Scientist: The surface this antibody Fv covers lies on a bacterial DNA-binding regulator of the PadR family. It spans helices and strands, mixing charged side chains with a tryptophan and a proline.

The target sequence is: MGTDLLRGHLEGLLLAVLVDAPGHGYALSQRLGERSGGTLSVPEGSLYPALQRLERADLVTSAWSVTDGRRRRVYRLSPAGRRAATRSAQEWQAFSAAVDRVIGGLA

The starting binder is: VH: QVQLVQSGAEVKKPGASVKVSCKASGYTFTSDRMHWVRQAPGQGLEWMGYINLYQYYEKYNEKFRGKATMTSDTSASTAYMELSSLRSDDTAVYYCAREDIFTHTLDYWGQGTTVTVSS VL: DIVMTQSPSTLSASVGDRVTITCKASQDIDKYLAWYQQKPGKAPKLLISDATTLQSGVPSRFSGSGSGTEFTLTISSLQPDDFATYFCQQLYDLPKTFGQGTKLEIK

Computed backbone of the complex, before any changes:
């Protein structure tokens, strides 16, 4: 899967993996990989800019946490972020259903 | 011990400005967002906005846009709020408060700074 | 803006009484509501988060309930230290508005 398929969708995917639990950036990348069956891989150069945009939009919050002597930035959905995750999933389901109606007969 | 210590009371004339400070200790200053809340005499609490101390930006309650300016000095672990063009109805106690990441609530508050605007 | 309306504005009660304070939101705010206690000349103190979760160190006689648009704070057996003003705050959306407050006075 190429990075072109991730373009425009990474923020929605990050919101989705944050629904389960807070996490630092590396953990969120791992969750995305696991939930996609290994199909999606997020470049580090895309991950943190996307998290920063989500935080500036008030969709996530973050704070420092110290675990095992290491300081990590932990991200969590805000209330607005939880609504955005739900809306993003609903919009995707409607869009994919519409796309399937147009091209689904070709497979 | 998490502690927020605010600057002392101020008496100002209409048209002046005032800058309230909020010095944080007992935690990593850039860890959490800092909120500002005002309370006019005998009135309730009014949310003014927050500053994100990790990323460099603010969110204002629209009522206070142009009136309030939130800044910080990370090297001093201090947040600031400046009120411009003071009017008598700006007389209030102004609080800083830290946001808790897990609940998004204001779990630690400064002692408050009384600003009095009189002609 | 989401308007938070508290009732009653003032409540007179005696030590040992059970008291209930109500907070109504102008729209559905799910569970994203906090309760604060404020004594004269002091900063507010957080009591309850997420409508029902008691903050560490807060006496168990305090409890919160509700979701959606209507919330209650209950003090099961009033103590002398509980005479104060109580505020709710919604955390669902910006601006993070407070209720007008309920002053709990000694009868």
């Amino acid at each position: 899967m190429g990075t072109d398929l991730l373009r425009g969708h990474l923020e929605g995917l990050l919101l989705a993996v944050l629904v389960d639990a807070p996490g630092h950036g590396y953990a969120l990348s791992q969750r995305l990989g696991e939930r996609s069956g290994g199909t999606l891989s997020v470049p580090e150069g895309s991950l943190y800019p996307a998290l920063q945009r989500l935080e500036r939009a008030d969709l996530v919050t973050s704070a420092w946490s110290v675990t095992d002597g290491r300081r990590r930035r932990v991200y969590r959905l805000s209330p607005a972020g939880r609504r955005a995750a739900t809306r993003s999933a609903q919009e995707w389901q409607a869009f994919s259903a519409a796309v399937d109606r147009v091209i689904g007969g070709l497979a | 011990q998490v502690q927020l210590v605010q600057s002392g009371a101020e008496v100002k004339k209409p048209g002046a400005s005032v800058k309230v400070s909020c010095k944080a200790s007992g935690y990593t200053f850039t860890s959490d967002r800092m909120h500002w809340v005002r309370q006019a005499p005998g009135q309730g609490l009014e949310w003014m906005g927050y500053i994100n101390l990790y990323q460099y930006y603010e969110k204002y309650n629209e009522k206070f846009r142009g009136k309030a300016t939130m800044t910080s000095d990370t090297s001093a672990s201090t947040a600031y709020m400046e009120l411009s063009s003071l009017r008598s109805d700006d007389t209030a106690v102004y609080y800083c408060a830290r946001e808790d990441i897990f609940t998004h609530t204001l779990d630690y508050w400064g002692q408050g700074t009384t600003v009095t605007v009189s002609s | 803006d989401i308007v938070m309306t508290q009732s009653p504005s003032t409540l007179s009660a005696s030590v040992g009484d059970r008291v209930t304070i109500t907070c109504k939101a102008s729209q559905d705010i799910d569970k994203y509501l906090a309760w604060y206690q404020q004594k004269p000349g002091k900063a507010p103190k957080l009591l309850i988060s997420d409508a029902t979760t008691l903050q560490s160190g807060v006496p168990s006689r305090f409890s919160g309930s509700g979701s959606g648009t209507e919330f209650t704070l209950t003090i099961s057996s009033l103590q002398p230290d509980d005479f104060a003003t109580y505020f709710c705050q919604q955390l669902y959306d910006l601006p993070k508005t407070f209720g007008q407050g309920t002053k709990l006075e000694i009868k």

How should I read the comparisons?

Colleague: The structures and outcomes all come from computation, and none has been checked by experiment. Each variant is compared with the template, meaning the best design so far. Binder residues are marked VH or VL, and numbering runs sequentially along each chain rather than by an antibody scheme.

Scientist: VH Y54, in CDR-H2, rests against target W64 and R73. Where does the Y54->D variant stand relative to the template?

Colleague: Far behind in predicted binding. No reliable pose emerges, but a short carboxylate probably cannot replace an aromatic ring against tryptophan, even with an arginine nearby.

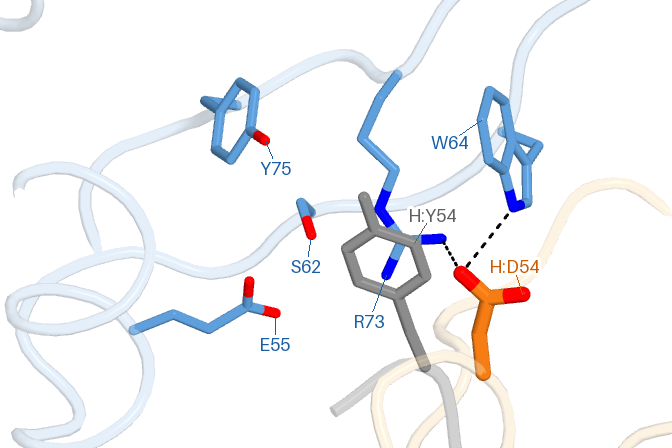
VH Y54->D near target W64 and R73, with the old side chain gray, the new one orange and target residues blue. Here and below, any dashes link polar atoms that lie close in one sampled model; only those that persist from model to model count as bonds in the text.

Scientist: VH R33, in CDR-H1, forms a salt bridge with target D58. Assess whether R33->K damages binding.

Colleague: It does; predicted binding suffers badly, and the pose is uncertain. Lysine keeps the charge, so arginine's reach and forked hydrogen-bonding tip likely matter.

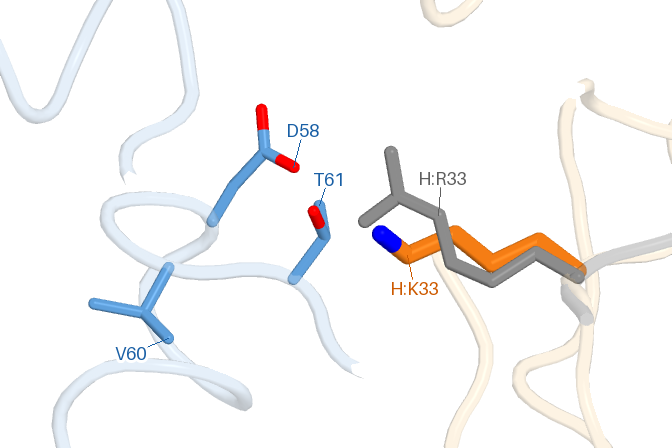
VH R33->K with target D58, V60 and T61.

Scientist: With that same salt-bridging residue changed by VH R33->H, does the binder hold on as well as before?

Colleague: No, it is expected to hold far less well. Its placement is unresolved, but histidine is shorter and mostly neutral, which again suggests a need for arginine.

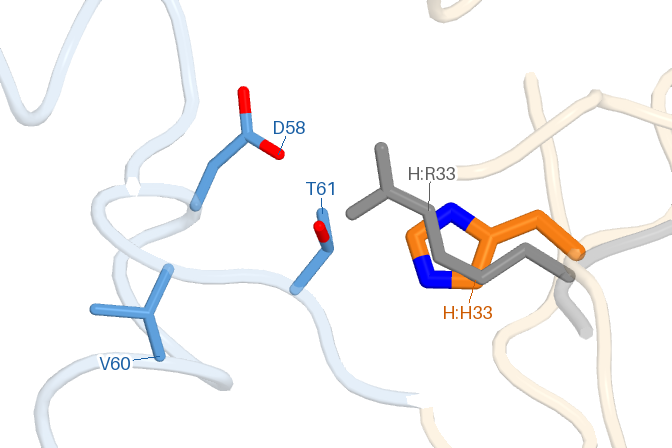
VH R33->H with target D58, V60 and T61.

Scientist: VL L94, in CDR-L3, lies against target D58. Where does L94->P stand?

Colleague: Far behind the template in the predictions, with no dependable pose. Proline may remove leucine's packing or bend the loop unfavorably.

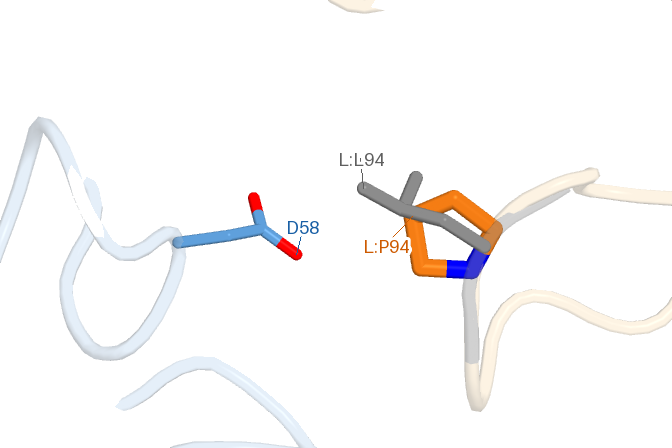
VL L94->P beside target D58, with the variant laid onto the earlier design's pose.

Scientist: VH T30, in CDR-H1, hydrogen-bonds to target W64 and, through its backbone, to target R73. Does T30->F damage binding?

Colleague: Yes, modelled binding drops sharply. The new contacts can't be assigned, but phenylalanine lacks the hydroxyl and may be too bulky here.

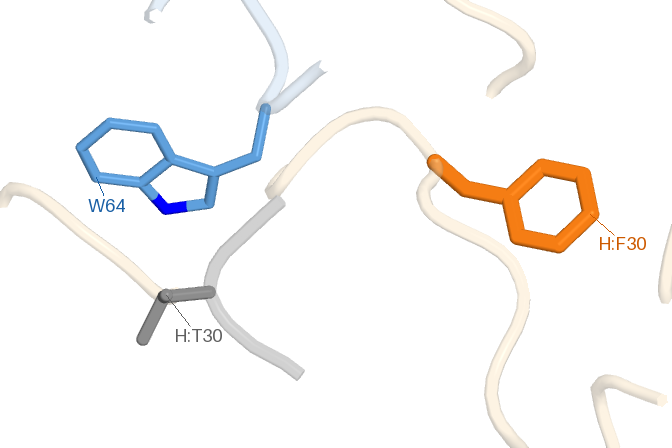
VH T30->F beside target W64, with the variant laid onto the earlier design's pose.

Scientist: VL Y32, in CDR-L1, sits against target P79. Does the Y32->Q variant hold on as well?

Colleague: No, its predicted hold is much weaker, and it settles into no clear pose. Aromatic faces pair well with proline rings, and flexible, polar glutamine is probably a poor substitute.

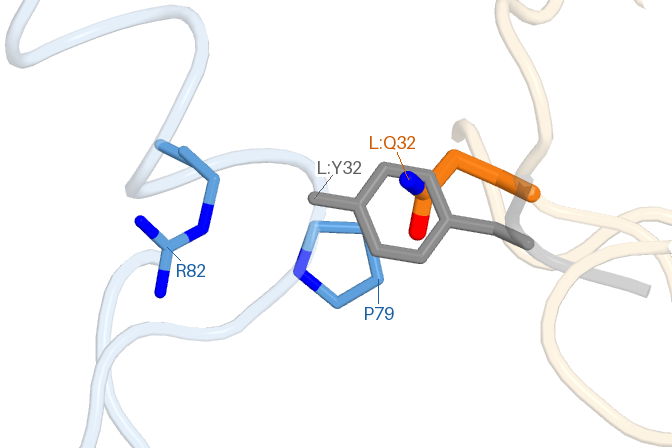
VL Y32->Q with target P79 and R82.

Scientist: The backbone of VH F102, in CDR-H3, hydrogen-bonds to target R76. How does F102->Y compare with the template?

Colleague: It falls behind in computed binding, without a trustworthy pose. Tyrosine could make the same backbone bond, so that contact doesn't explain the loss.

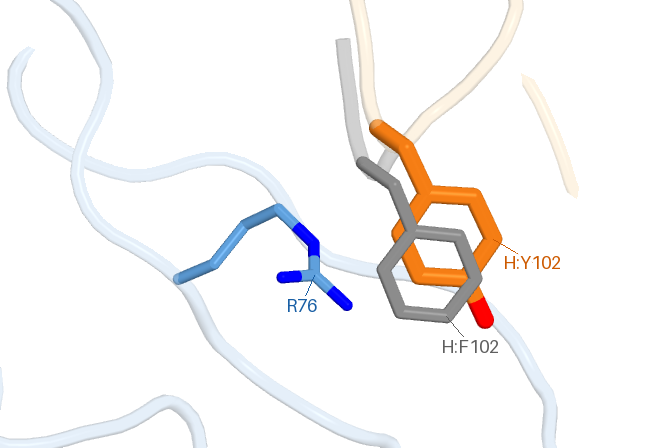
VH F102->Y beside target R76.

Scientist: VH Y50, in CDR-H2, hydrogen-bonds to target D58. Assess whether Y50->K harms binding.

Colleague: It does; predicted binding suffers greatly, so the starting design remains the template. The geometry is uncertain, but opposite charge apparently cannot make up for a hydroxyl positioned by a rigid ring.

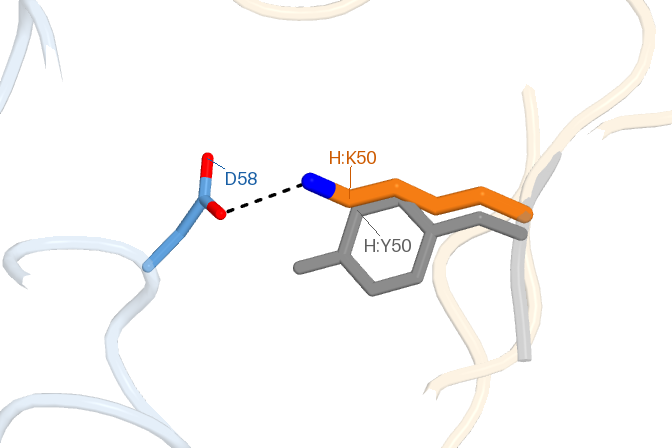
VH Y50->K beside target D58.

Scientist: VL Y92, in CDR-L3, leans on target R83 and hydrogen-bonds to it through the backbone. Does the Y92->V variant still hold on as well?

Colleague: Yes, and even better by prediction, so it becomes the template. Valine keeps the packing without that bond. The VL D28 backbone now bonds to target R83, and VL K96 gains a salt bridge with target D58. Meanwhile, VH T30 loses its bond to target W64, and VH S31 loses its packing there and its backbone bond to target R73. The smaller side chain may let VL settle more favorably.

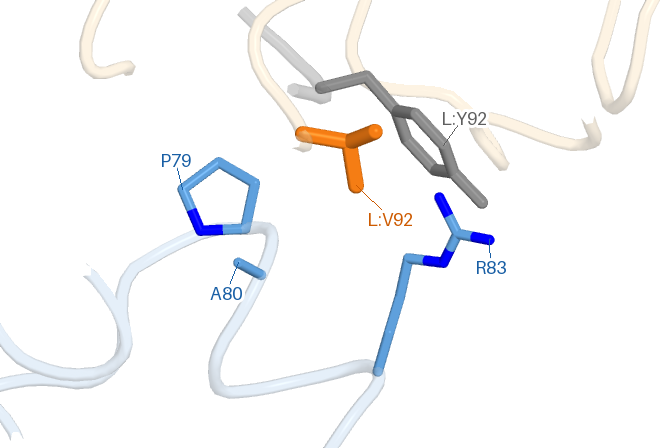
VL Y92->V with target P79, A80 and R83.

Scientist: VH E58, in CDR-H2, has no lasting contact with the target. Where does E58->P stand?

Colleague: Ahead of the template in modelled binding, and the mutation is carried forward. Proline makes no steady contact either, so contacts don't explain the gain. It might stiffen the segment between VH Y57 and K59, which both meet the target.

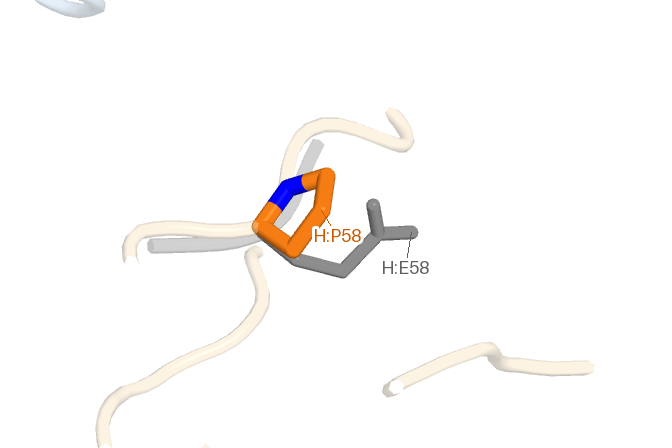
VH E58->P, with no target residue close enough to draw.

Scientist: VH L53, in the same loop, also lacks a steady target contact. Does L53->A damage binding?

Colleague: It doesn't; predicted binding is about the same, and the template keeps leucine. Alanine doesn't engage the target either, suggesting that the extra bulk contributes little.

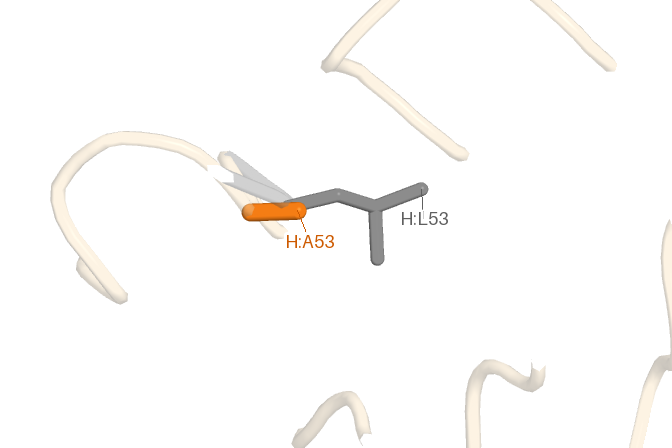
VH L53->A, with no target residue near enough to show.

Scientist: VH F29, in CDR-H1, doesn't consistently touch the target. Does the F29->L variant hold on as well?

Colleague: Yes, about as well in the predictions, and the template is unchanged. Leucine also stays off the target. Elsewhere, VH D32 gains a salt bridge with target R73 and VH R33 meets target T61, apparently without net benefit.

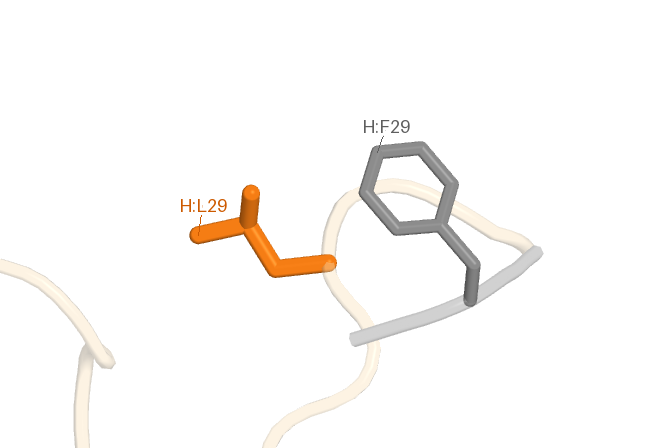
VH F29->L, with the old binder laid onto the new pose and no target residue close enough to draw.

Scientist: In the current template, VL V92 touches target P79 and R83. Where does V92->L stand?

Colleague: Level in computed binding, so valine stays. Leucine keeps both contacts and adds a backbone-to-backbone hydrogen bond with target A80, but VL D93 comes close to the similarly negative target D58. The bond and the repulsion may cancel.

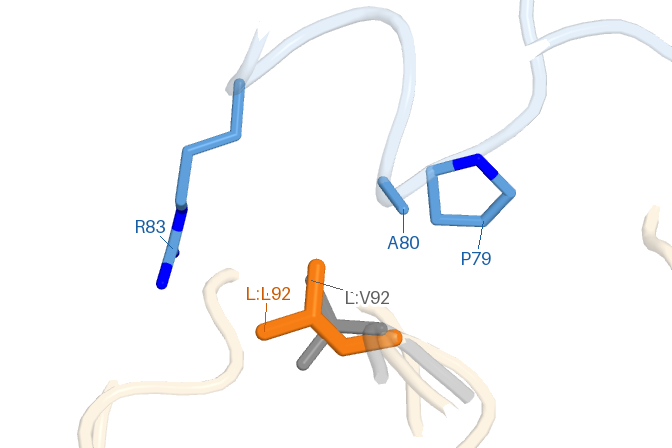
VL V92->L with target P79, A80 and R83.

Scientist: VH D32, in CDR-H1, has no persistent target contact in the template. Assess whether D32->Y damages binding.

Colleague: It doesn't; predicted binding improves, and this variant becomes the template. Tyrosine makes no steady contact itself, but VH S31 gains a hydrogen bond to the backbone of target W64, and VH I101 gains packing against target R76. The effect is probably indirect, through the positioning of CDR-H1 and CDR-H3.

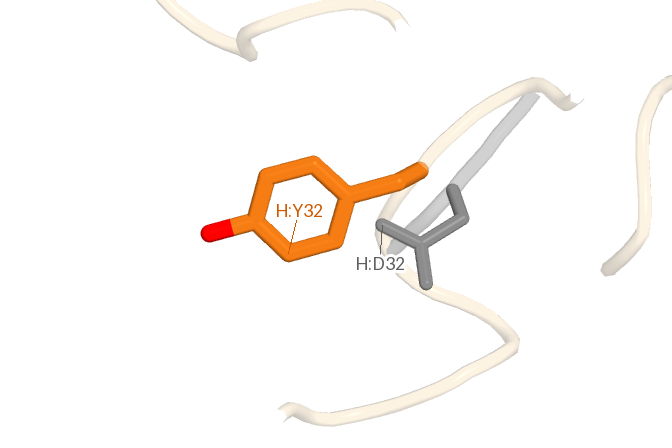
VH D32->Y, with no target residue near enough to show.

Scientist: VH H104, in CDR-H3, nestles against target T61, S78 and P79. Does the H104->N variant still hold on as well?

Colleague: Yes, it is expected to hold about as well, and the template keeps histidine. Asparagine retains only the contact with target P79, so the others seem dispensable.

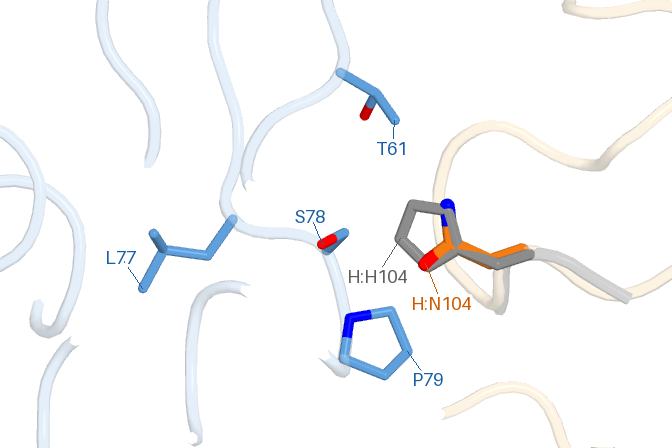
VH H104->N with target T61, L77, S78 and P79.

Scientist: Which design is best overall?

Colleague: The one combining VL Y92->V, VH E58->P and VH D32->Y. Its predicted binding is far better than the starting design's, and its interface is modelled with confidence.

Its sequence is: VH: QVQLVQSGAEVKKPGASVKVSCKASGYTFTSYRMHWVRQAPGQGLEWMGYINLYQYYPKYNEKFRGKATMTSDTSASTAYMELSSLRSDDTAVYYCAREDIFTHTLDYWGQGTTVTVSS VL: DIVMTQSPSTLSASVGDRVTITCKASQDIDKYLAWYQQKPGKAPKLLISDATTLQSGVPSRFSGSGSGTEFTLTISSLQPDDFATYFCQQLVDLPKTFGQGTKLEIK

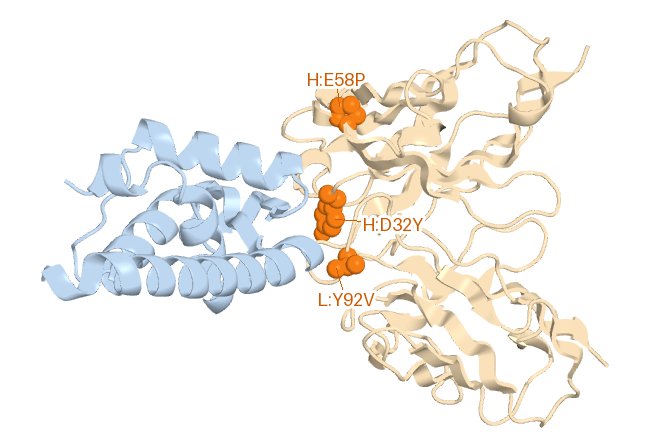
The whole final complex, with the target pale blue, the binder pale orange and the side chains that differ from the start as orange spheres.

Scientist: What does this target want from a binder?

Colleague: The predictions favor surrounding target D58 with arginine at VH 33, tyrosine at VH 50, leucine at VL 94 and lysine at VL 96. They favor aromatic rings at VH 54, against target W64 and R73, and at VL 32, against target P79. Small, hydrogen-bonding threonine suits VH 30, and phenylalanine suits VH 102 beside target R76. VH N52 and Q55 hydrogen-bond to target E55, though no variant tests them.

At VL 92, beside target R83, the predictions prefer aliphatic valine or leucine to tyrosine. Away from direct contact, they favor proline at VH 58 and tyrosine at VH 32, while VH 29, 53 and 104 tolerate the mutations tried. They argue against trading the tyrosines at VH 50, VH 54 or VL 32 for charged or flexible polar residues, adding bulk at VH 30, or putting proline at VL 94. Even conservative swaps, lysine at VH 33 or tyrosine at VH 102, are predicted to weaken binding.